# Computational notebook: a nanobody against a Knr4/Smi1-like protein

Target, the Knr4/Smi1-like domain-containing protein from Acinetobacter: MAVILQNSTSAILTKISDELSGLPNQYIDFYKKTNGIIFTDSDEFSFYLTEIDDEISLEALFQIDAKNVNFDLLAMQREIGDDLPNVFWIIGGDAGGNFYLLHRHTQQIWYWDRTCLYGCDRLTEREIGQYYAMKMSFYELLTLIFQQIEKCKIIIKNK

Starting nanobody, the first template, numbered sequentially from its first residue: EVQLVESGGGLVQPGGSLRLSCAASGRTDSIFVMGWFRQAPGQEREFVALITLRIGKTDYSDSAKGRFTISRDNAKNTVYLQMNSLKPEDTGVYFCAAASYFSVRINYWGQGTQVTVSS

Modelled complex:
């Protein structure tokens, strides 16, 4: 199992200053050092979520200017952000297309299950997706992530 | 863009079976979920089943549970709906559907395939 990391270049640092202002300092500080994290086999890293009585996996904390647009942090905010409560910031996802969210004020992590039954063909009309509190801060999530990285082959990719 | 093409519809007697197919083409790496909706005359389009493409998790409407099975073949970019124990109430146009990573709703639809359950 491997993890893909990317150093934050000066261009990335400029975008952090322009685009991540107002988010929790621990989140901003993470991106100043590391531009996202991608696990190559995401089903080996998971969290138990009491509300669904099941495990949820983490594939990625999304990257600024990602080569694969499906992992692009800022593109996700632009395309989805208006359909999301404004307290939430999309930070990452799983292999199933579900998202991890950061609550701007509490620093708590939430899970957005986007594969729930769709009603009409608009999520916002009935909130077809379900948001679940993970009872975990971003700091606590990072601690678990770095513990998992210690078990991985580390791949550093320049852009 | 993603294009969805359904096949496999037809006329069948009550209690019979049909297998629908939906082939996806184009930018198929941009979608994370595919599924089936159906529409009877005079009714709104209703959800039938979905499957997540990378991990294969499924969900079904109450009317489909126990009778229908959705599956995928990622090598062919195709999903299937196996429909067993068909009833006249299952008559309608069946639409393949997909959503991209950047959408909060179904944003790709096929043209539909007719299923008629009649004695």
């Amino acid at each position: 199992m491997a993890v893909i990391l990317q150093n934050s270049t000066s261009a990335i640092l400029t975008k952090i200053s322009d685009e991540l202002s107002g988010l929790p300092n621990q989140y901003i500080d993470f991106y100043k050092k590391t531009n996202g994290i991608i696990f190559t086999d995401s089903d080996e890293f998971s969290f138990y979520l009491t509300e669904i009585d099941d495990e949820i996996s983490l594939e990625a904390l999304f990257q600024i200017d990602a080569k694969n647009v499906n992992f692009d942090l800022l593109a996700m905010q632009r395309e989805i952000g208006d359909d999301l409560p404004n307290v939430f910031w999309i930070i990452g996802g799983d292999a199933g297309g579900n998202f991890y969210l950061l609550h701007r004020h509490t620093q708590q992590i939430w899970y957005w299950d986007r594969t729930c039954l769709y009603g009409c063909d608009r999520l916002t009309e009935r909130e077809i997706g379900q948001y679940y509190a993970m009872k975990m801060s971003f700091y606590e999530l990072l601690t678990l992530i770095f513990q998992q990285i210690e078990k991985c082959k580390i791949i550093i990719k320049n852009k | 863009e993603v294009q969805l093409v359904e096949s496999g519809g037809g006329l069948v007697q009550p209690g019979g079976s049909l297998r629908l197919s939906c082939a996806a083409s184009g930018r198929t790496d941009s979608i994370f979920v595919m599924g089936w909706f159906r529409q009877a005359p005079g009714q709104e389009r209703e959800f039938v089943a979905l499957i997540t493409l990378r991990i294969g998790k499924t969900d079904y409407s109450d009317s489909a549970k126990g009778r229908f099975t959705i599956s995928r073949d990622n090598a062919k970019n195709t999903v299937y709906l196996q429909m067993n124990s068909l009833k006249p109430e299952d008559t309608g146009v069946y639409f393949c559907a997909a959503a991209s990573y950047f959408s909060v709703r179904i944003n790709y639809w096929g043209q539909g395939t007719q299923v008629t359950v009649s004695s």

Every structure below, and every verdict that a change raised, lowered or preserved binding, was computed rather than measured.

## 1. Design 1: positions 59, 100 and 101

The edits were aspartate 59 to proline in CDR2, with serine 100 to glycine and tyrosine 101 to phenylalanine in CDR3. In the template, Asp59 made slight contact with the target's Leu117, and Ser100 with its Arg114. Tyr101 packed against target Asn70 and Gly97, and its backbone hydrogen-bonded to Arg114.

What was modeled here was this triple edit, and it appeared to impair predicted binding severely. The starting template stayed.

Phe101 kept the backbone bond and the Asn70 contact, exchanging Gly97 for Met76 and Phe99. Pro59 packed on Cys116 and Leu117. Binder Asp29 lost its backbone hydrogen bond to Asn70, which may have contributed, but the contacts do not account for so large a drop.

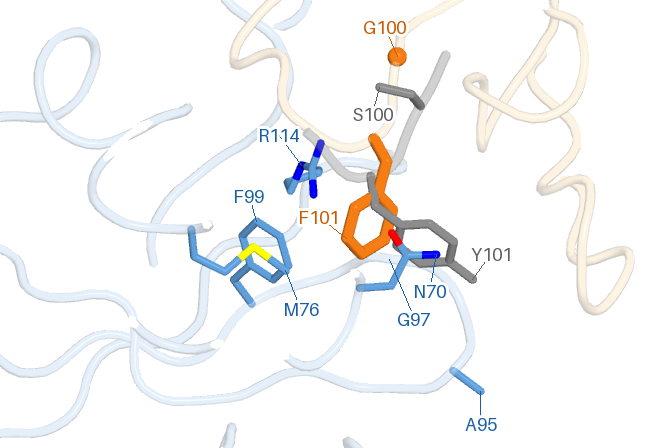
Tyrosine 101 to phenylalanine and serine 100 to glycine, with the old side chains gray, the new ones orange, and target residues including Asn70, Gly97 and Arg114 blue. Only one of the repeated predictions is pictured each time, with dashes for its possible hydrogen bonds; only those that persist from model to model count as bonds in the text.

## 2. Design 2: positions 30, 52 and 102

The edits were serine 30 to asparagine in CDR1, threonine 52 to isoleucine in CDR2 and phenylalanine 102 to tryptophan in CDR3. Ser30 had grazed target Asn70, and Thr52 had packed on Thr115. Phe102 had sat against Val69, Ala75, Met76 and Glu79.

Under these three edits, the interface was predicted to become much weaker. The template was unchanged.

Trp102 still reached all four of its predecessor's neighbors. Ile52 moved from Thr115 to Gly96, Asn30 had no steady contact, and binder Phe32 and Ile55 each lost a packing partner. The bulk of tryptophan may have strained the surroundings, though no single edit can be blamed.

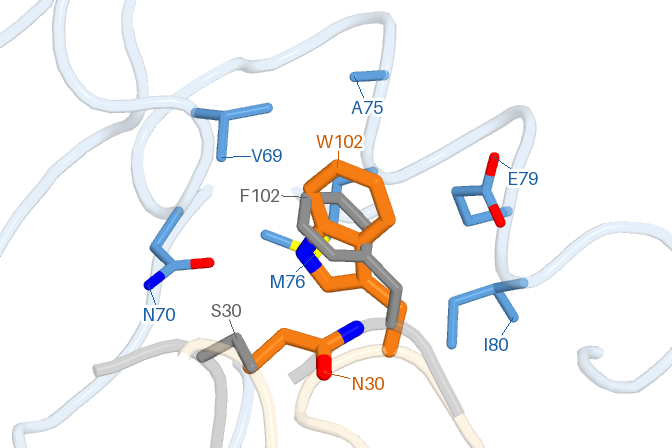
Phenylalanine 102 to tryptophan and serine 30 to asparagine, beside target residues Val69, Asn70, Ala75, Met76, Glu79 and Ile80.

## 3. Design 3: positions 101 and 102

Two neighboring CDR3 edits came together: tyrosine 101 to methionine and phenylalanine 102 to isoleucine. Tyr101 supplied packing on target Asn70 and Gly97 plus a backbone hydrogen bond to Arg114. Phe102 covered Val69, Ala75, Met76 and Glu79.

Once this double variant was adopted, the binder was predicted to bind the target far more loosely. The template was retained.

The predicted placement was too uncertain for new contacts to be read. Both edits removed an aromatic ring, so lost aromatic packing is a plausible cause, but the two effects cannot be separated.

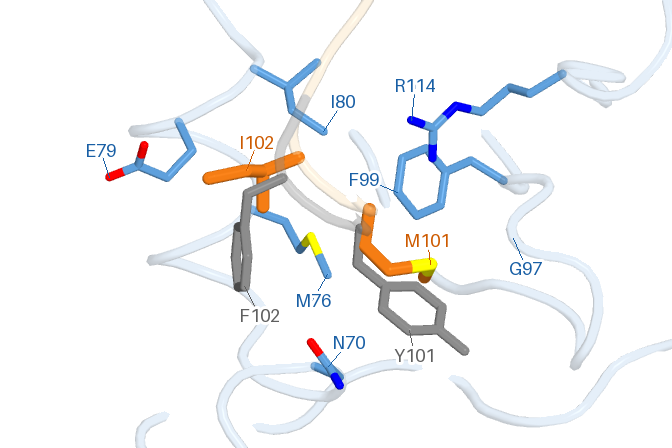
Tyrosine 101 to methionine and phenylalanine 102 to isoleucine, near target residues Asn70, Met76, Glu79, Gly97 and Arg114.

## 4. Design 4: positions 50, 54 and 105

The edits were leucine 50 to threonine and arginine 54 to leucine in CDR2, and arginine 105 to glutamate in CDR3. Leu50 lightly touched target Thr115. Arg54 formed a salt bridge with Glu59 and packed on Ala95, while Arg105 came near Asp83.

The triple variant was predicted to bind the target much worse. The template carried on as before.

No dependable arrangement emerged, so the replacements' contacts remain unknown. Charge offers a likely reason: Leu54 cannot form the salt bridge with Glu59, and Glu105 would bring a negative charge toward the negative Asp83.

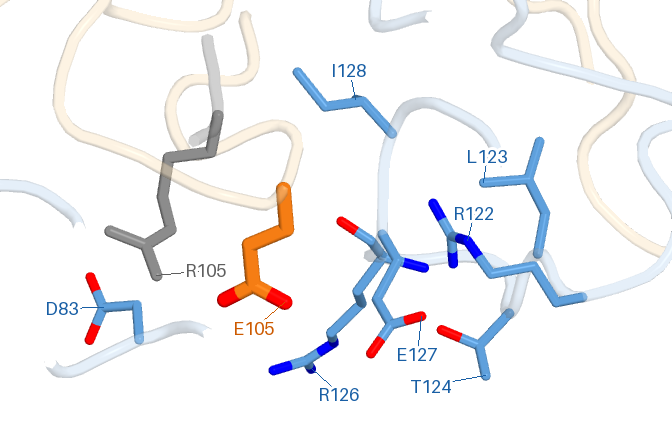
Arginine 105 to glutamate, with target residues Asp83, Arg122, Glu127 and Ile128 among those drawn.

## 5. Design 5: positions 30, 59 and 102

The edits were serine 30 to glycine in CDR1, aspartate 59 to arginine in CDR2 and phenylalanine 102 to isoleucine in CDR3. Ser30 and Asp59 had only marginal contacts, with target Asn70 and Leu117 respectively. Phe102 packed on Val69, Ala75, Met76 and Glu79.

Under these edits, predicted affinity for the target went down sharply. The template did not change.

Arg59 gained a side-chain hydrogen bond to the backbone of Cys116 and packed on Cys116 and Leu117. Ile102, however, kept only Met76 and Glu79, and Gly30 held nothing steadily. The reduced apolar packing at 102 probably mattered, but it was not tested alone.

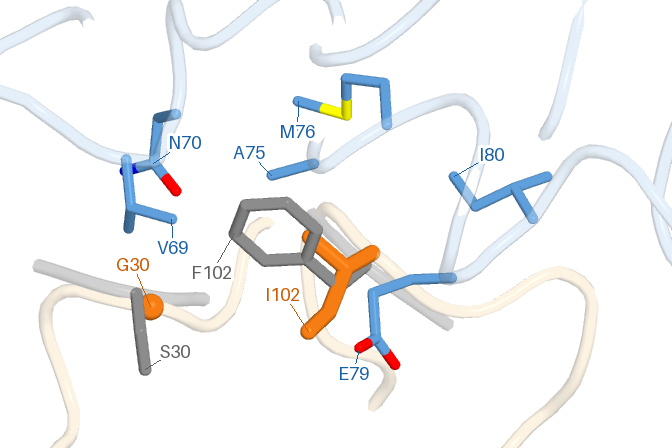
Phenylalanine 102 to isoleucine and serine 30 to glycine, near target residues Val69, Asn70, Ala75, Met76, Glu79 and Ile80.

## 6. Design 6: positions 32, 102 and 104

The edits were phenylalanine 32 to glutamine in CDR1, and phenylalanine 102 to valine and valine 104 to threonine in CDR3. Phe32 packed on target Gly97, Arg114 and Thr115. Phe102 lay on Val69, Ala75, Met76 and Glu79, and Val104 on Ile80, Asp83 and Trp112.

Predicted annotation for the triple edit: strongly affinity-reducing. The starting template survived again.

The modelled complex was not settled enough to assign contacts. Together the edits gave up two aromatic rings and put polar groups at positions 32 and 104, so a loss of apolar packing is the likeliest reading.

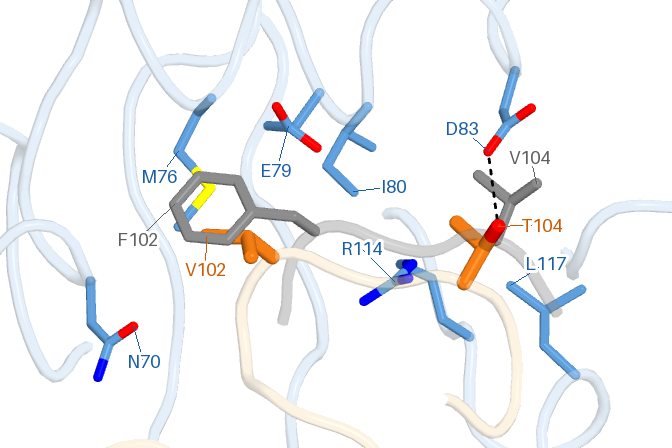
Phenylalanine 102 to valine and valine 104 to threonine, with target residues Met76, Glu79, Ile80, Asp83 and Arg114 among those shown.

## 7. Design 7: positions 57, 101 and 106

The edits were lysine 57 to asparagine in CDR2, with tyrosine 101 to proline and isoleucine 106 to phenylalanine in CDR3. Lys57 and Ile106 had no steady target contacts. Tyr101 packed on target Asn70 and Gly97 and made its backbone hydrogen bond to Arg114.

What was modeled was the combination of all three, and it appeared to impair predicted binding greatly. The template was kept.

The interface could not be resolved with confidence. Proline lacks tyrosine's aromatic ring and restricts the backbone, which may have disturbed this stretch of CDR3, though the other edits could have contributed.

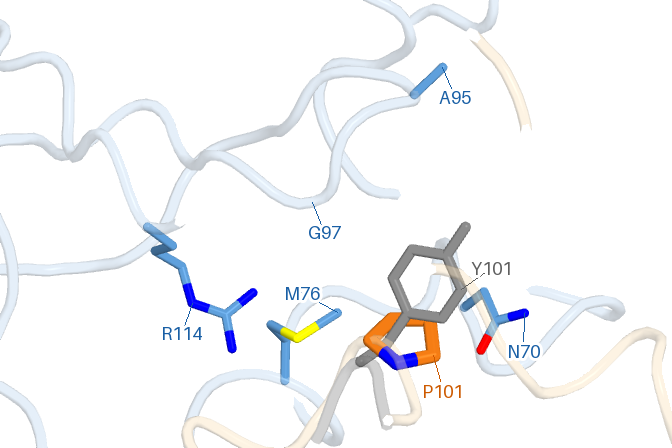
Tyrosine 101 to proline, beside target residues Asn70, Met76, Ala95, Gly97 and Arg114.

## 8. Design 8: positions 102 and 104

Both edits were in CDR3: phenylalanine 102 to tyrosine and valine 104 to asparagine. Phe102 packed on target Val69, Ala75, Met76 and Glu79. Val104 packed on Ile80, Asp83 and Trp112.

Under this pair, the interface was predicted to become far weaker. The template remained the starting sequence.

Tyr102 retained every neighbor except Ala75, and Asn104 every neighbor except Ile80. Each edit added a polar group where the target offers apolar surface, which may explain part of the loss. The pair does not show which edit cost more.

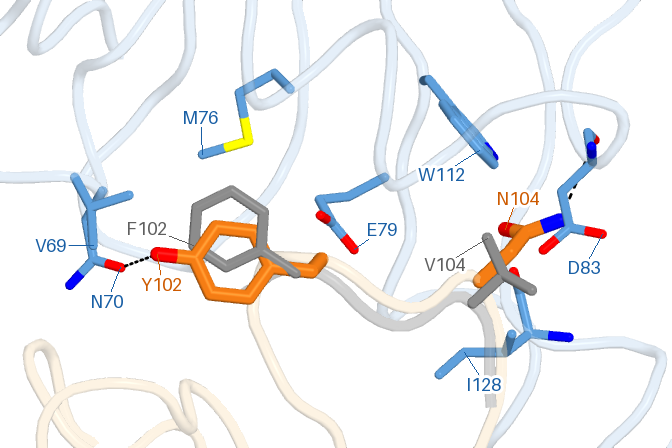
Phenylalanine 102 to tyrosine and valine 104 to asparagine, with target residues Val69, Met76, Glu79, Asp83 and Trp112 among those drawn.

## 9. Design 9: positions 33 and 52

The edits were valine 33 to leucine in CDR1 and threonine 52 to valine in CDR2. Val33 had no steady contact with the target, while Thr52 packed on target Thr115.

Once this variant was adopted, the binder was predicted to bind the target more tightly, a plain improvement. Both edits were carried into the new template.

Val52 kept Thr115 and added Gly96, whereas Ile52 in Design 2 had reached Gly96 but lost Thr115. Leu33 lightly touched Arg114. Elsewhere, Phe37 packed on Leu123, Val104 on Glu127, and the Ser100 backbone hydrogen-bonded to Arg114. Broader apolar contact is a reasonable explanation, shared between the two edits.

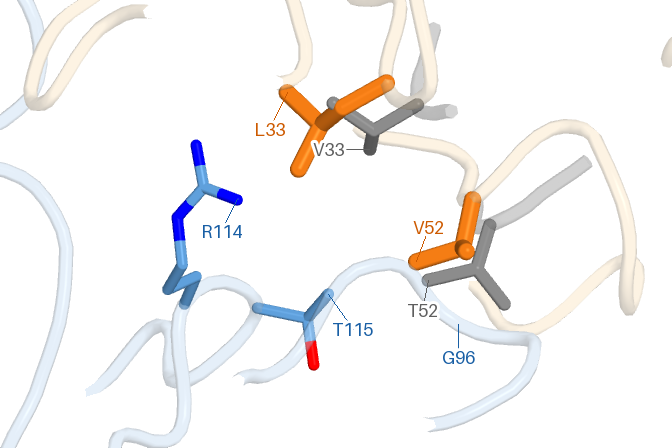
Threonine 52 to valine and valine 33 to leucine, beside target residues Gly96, Arg114 and Thr115.

## 10. Design 10: positions 32, 50 and 54

The edits were phenylalanine 32 to threonine in CDR1, with leucine 50 to isoleucine and arginine 54 to leucine in CDR2. In the new template, Phe32 packed on target Gly97, Arg114 and Thr115, and Leu50 on Leu123. Arg54 held its salt bridge with Glu59 and its packing on Ala95.

The triple variant was predicted to bind the target much worse. The template from Design 9 stood.

The new side chains could not be placed reliably. Losing the aromatic ring at 32 and the positive charge opposite Glu59 are both credible causes.

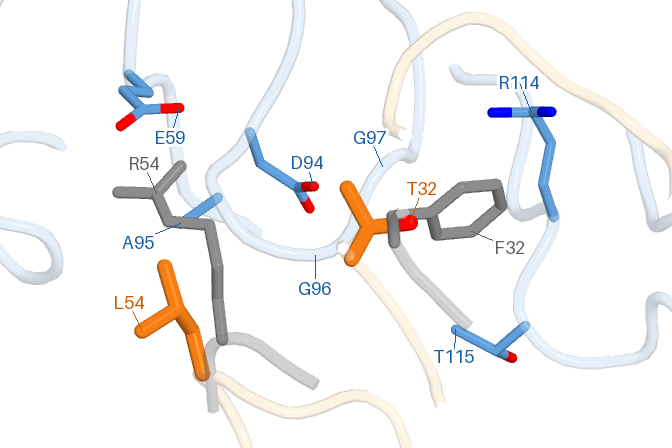
Phenylalanine 32 to threonine and arginine 54 to leucine, with target residues Glu59, Ala95, Gly97, Arg114 and Thr115 among those drawn.

## 11. Design 11: positions 50, 99 and 102

The edits were leucine 50 to tryptophan in CDR2, and alanine 99 to arginine and phenylalanine 102 to leucine in CDR3. Leu50 packed on target Leu123, and Ala99 barely met Ile128. Phe102 covered Val69, Ala75, Met76 and Glu79.

Under these edits, predicted affinity for the target went up plainly. All three joined the template.

Trp50 packed on Thr115 and Leu117, and Leu102 kept all four of phenylalanine's neighbors. Arg99 hydrogen-bonded through its side chain to the backbone of Arg114, but put two positive charges close together. The larger apolar surface at 50 may have helped, despite lost contacts from Phe37 and the Ser100 backbone.

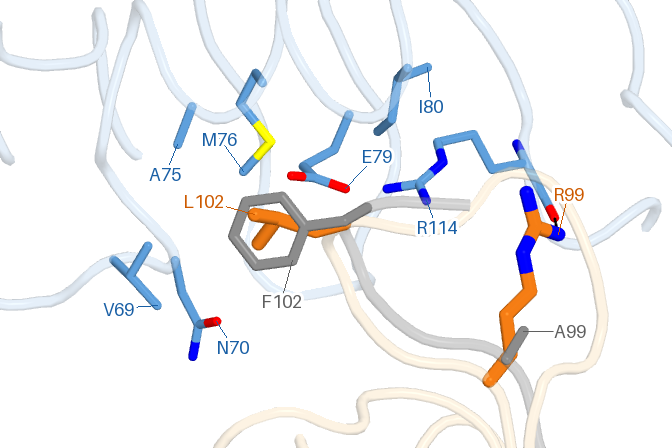
Phenylalanine 102 to leucine and alanine 99 to arginine, near target residues Val69, Ala75, Met76, Glu79 and Arg114.

## 12. Design 12: positions 34, 99 and 103

The edits were methionine 34 to valine in CDR1, and arginine 99 to glutamine and serine 103 to alanine in CDR3. Met34 had no steady target contact. Arg99 had the hydrogen bond and the like-charge proximity at target Arg114 just described, and Ser103 made a backbone hydrogen bond to Arg114.

Predicted annotation for the triple edit: affinity-enhancing, by a plain margin. All three edits entered the template.

The binder shifted on the target. Gln99 hydrogen-bonded to Tyr118, and Ala103 preserved the backbone bond. Trp50 gained a side-chain hydrogen bond to the backbone of Thr115 and packing on Tyr118, while Phe47 reached Gly119. The Trp50–Leu117 contact and an Arg105–Asp83 salt bridge disappeared. Relief of the charge clash near Arg114 may have helped.

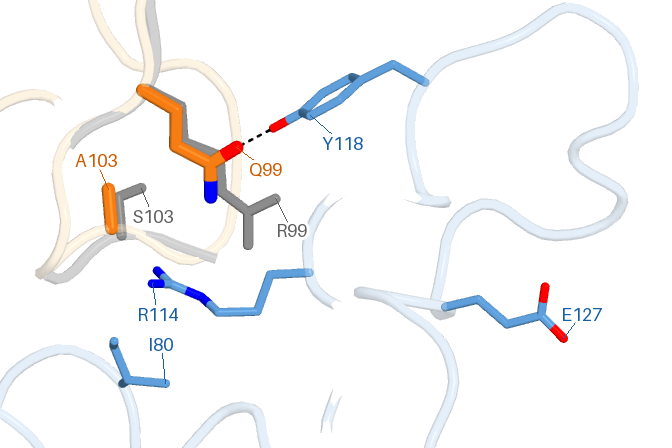
Arginine 99 to glutamine and serine 103 to alanine, beside target residues Ile80, Arg114, Tyr118 and Glu127.

## 13. Design 13: positions 32 and 101

The edits were phenylalanine 32 to arginine in CDR1 and tyrosine 101 to glutamine in CDR3. Phe32 now packed on target Gly97 and Arg114. Tyr101 packed on Asn70 and Gly97, with its backbone bonded to Arg114.

What was modeled was this double edit, and it appeared to impair predicted binding severely. The Design 12 template was retained.

Arg32 gained hydrogen bonds to Thr115 and the backbone of Gly96, yet its positive charge sat near that of Arg114, a likely penalty. Gln101 kept its backbone bond and Asn70 but lost Gly97. Hydrogen bonds from Trp50 and Gln99 also vanished.

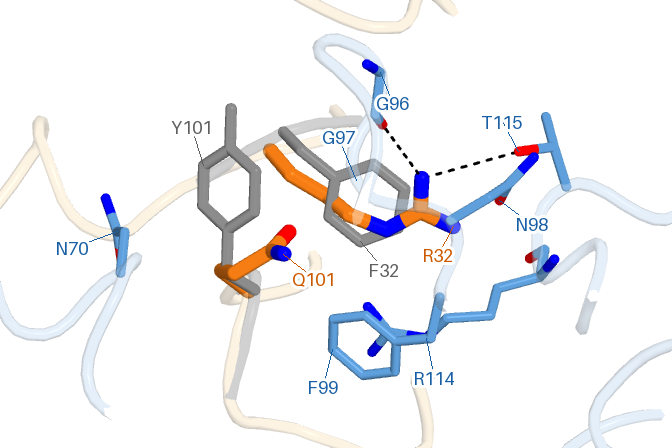
Tyrosine 101 to glutamine and phenylalanine 32 to arginine, with target residues Asn70, Gly96, Gly97, Arg114 and Thr115 among those drawn.

## 14. Design 14: positions 32, 52 and 102

The edits were phenylalanine 32 to isoleucine in CDR1, valine 52 to histidine in CDR2 and leucine 102 to serine in CDR3. Phe32 packed on target Gly97 and Arg114, and Val52 on Gly96. Leu102 covered Val69, Ala75, Met76 and Glu79.

Under these edits, the interface was predicted to become plainly weaker. The template was unchanged.

The pose moved. His52 gained a hydrogen bond to the backbone of Gly96 and packed on Tyr118, and binder Glu44 formed a salt bridge with Arg122. Ser102 hydrogen-bonded to Glu79 but packed only on Met76, while Ile32 had just slight contacts. The new polar contacts probably did not repay the lost apolar packing.

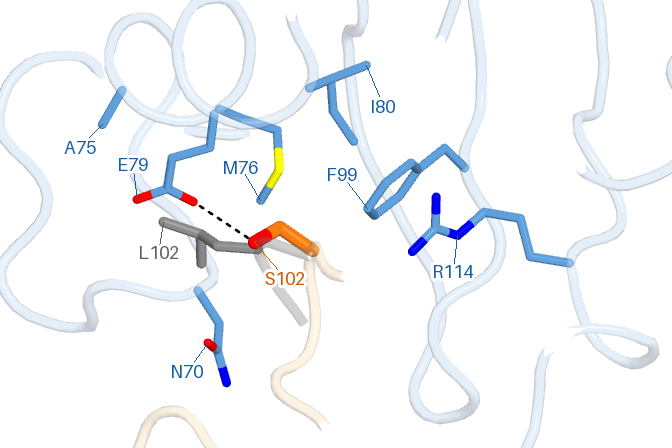
Leucine 102 to serine, with target residues Ala75, Met76, Glu79, Ile80 and Arg114 among those shown.

## 15. Design 15: positions 52, 54 and 102

The edits were valine 52 to glutamine and arginine 54 to phenylalanine in CDR2, with leucine 102 to methionine in CDR3. Val52 packed on target Gly96. Arg54 paired with Glu59 and packed on Ala95, and Leu102 lay on Val69, Ala75, Met76 and Glu79.

Once this variant was adopted, the binder was predicted to bind the target far more loosely. The template held.

Gln52 hydrogen-bonded to the backbone of Gly96 and also packed on Thr115. Met102 lost only Val69, but Phe54 merely brushed Ala95. The missing salt bridge to Glu59 is the clearest likely cost, although the edits were not separated.

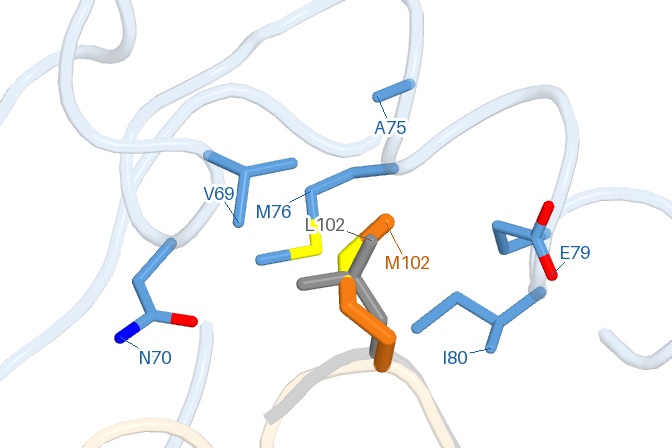
Leucine 102 to methionine, beside target residues Val69, Asn70, Ala75, Met76, Glu79 and Ile80.

## 16. Design 16: positions 29, 100 and 106

The edits were aspartate 29 to asparagine in CDR1, and serine 100 to glutamine and isoleucine 106 to tryptophan in CDR3. Asp29 made a backbone hydrogen bond to target Asn70, and Ser100 skimmed Arg114. Ile106 now packed on Tyr118 and bonded to it through its backbone.

The triple variant was predicted to bind the target much worse. The template stayed in place.

Asn29 preserved the backbone bond. Trp106 packed on Tyr118 and Asp121 and hydrogen-bonded to the backbones of Tyr118 and Cys120, but the pose shifted and hydrogen bonds from Trp50, Gln99 and Arg105 were lost. Tryptophan's bulk may have forced that exchange.

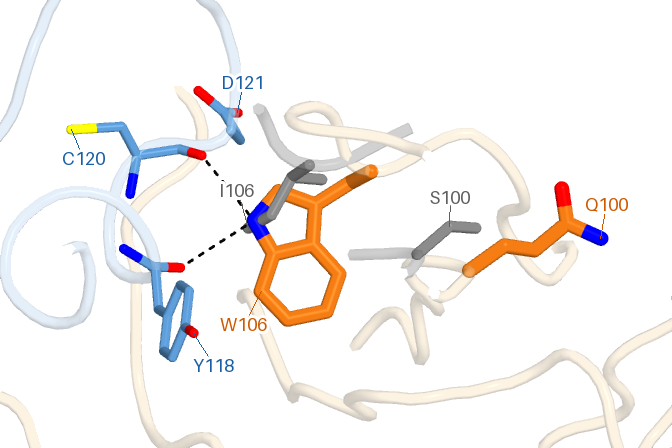
Isoleucine 106 to tryptophan and serine 100 to glutamine, near target residues Tyr118, Cys120 and Asp121.

## 17. Design 17: positions 27, 32 and 101

The edits were arginine 27 to asparagine and phenylalanine 32 to methionine in CDR1, with tyrosine 101 to glutamate in CDR3. Arg27 lightly touched target Val69. Phe32 packed on Gly97 and Arg114, and Tyr101 on Asn70 and Gly97, with a backbone bond to Arg114.

Under these edits, predicted affinity for the target went down sharply. The template did not change.

The computed complex gave no trustworthy contacts. Two aromatic side chains were gone, a plausible source of the loss, but the separate contributions are unknown.

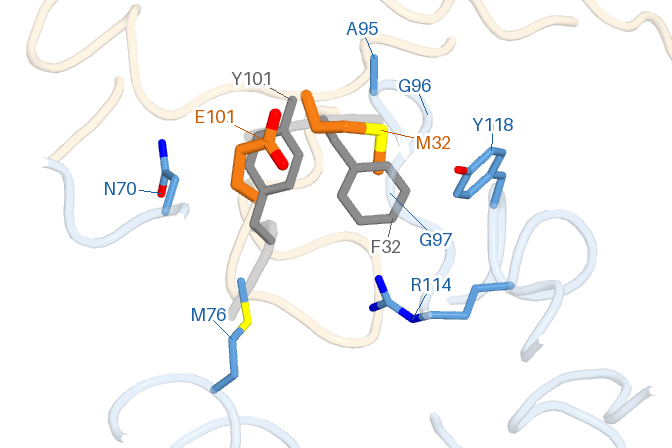
Tyrosine 101 to glutamate and phenylalanine 32 to methionine, with target residues Asn70, Gly96, Gly97, Arg114 and Tyr118 among those drawn.

## 18. Design 18: positions 32 and 106

The edits were phenylalanine 32 to histidine in CDR1 and isoleucine 106 to aspartate in CDR3. Phe32 packed on target Gly97 and Arg114. Ile106 packed on Tyr118 and made a backbone hydrogen bond to it.

Predicted annotation for the pair: strongly affinity-reducing. The Design 12 template was again retained.

The model did not settle on a clear interface. Histidine is more polar than phenylalanine, and aspartate puts a charge where an apolar side chain had packed, so poorer apolar contact is the likely reason.

## The overall best and what this target wants

Design 12 finished as the overall best, predicted to bind far better than the starting nanobody. Whether it binds in reality is unknown.

Final nanobody: EVQLVESGGGLVQPGGSLRLSCAASGRTDSIFLVGWFRQAPGQEREFVAWIVLRIGKTDYSDSAKGRFTISRDNAKNTVYLQMNSLKPEDTGVYFCAAQSYLAVRINYWGQGTQVTVSS

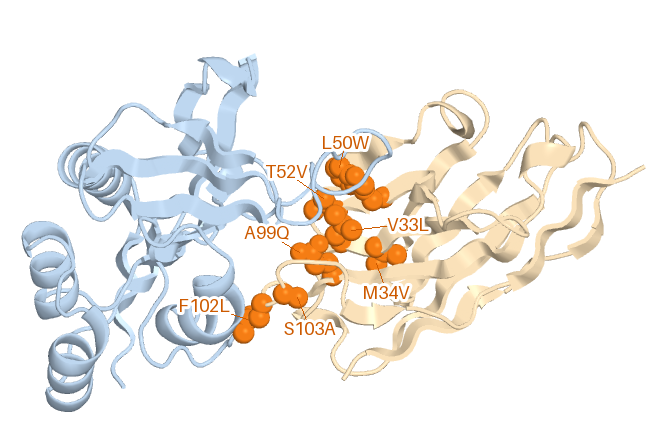
The whole final complex, with the target pale blue, the binder pale orange, and the side chains that differ from the start shown as orange spheres.

The predictions favor an apolar CDR3 residue at 102, facing target Val69, Ala75, Met76 and Glu79. Leucine served in the best design. Serine, valine, isoleucine, methionine, tyrosine and tryptophan all appeared in losing combinations, so apolar character alone is not enough. Nearby, Val104 suits the surface around Ile80, Asp83 and Ile128; the polar replacements tried there lost.

Phe32 and Tyr101 are best kept. Phe32 packs on Gly97 and Arg114, and Tyr101 on Asn70 and Gly97. Every replacement tried at either position lost, always alongside other edits. A positive charge at 32 looks especially doubtful beside Arg114.

In CDR2, Arg54 should stay to pair with Glu59, since every design without it lost. Tryptophan at 50 and valine at 52 belong to the best design, contacting Thr115 and Tyr118, and Gly96, respectively. Their individual benefits were not isolated. Glutamine at 99 offers a hydrogen bond to Tyr118 without adding positive charge near Arg114.

Ile106 should remain a modest apolar residue against Tyr118, as larger aromatics and aspartate both lost in combination. Arg105 is also worth keeping: it now packs on Leu117 and hydrogen-bonds to the backbone of Glu125, and its one acidic replacement lost. Finally, extra hydrogen bonds are weak evidence by themselves, because several losing designs gained them while giving up packing or charge pairing elsewhere.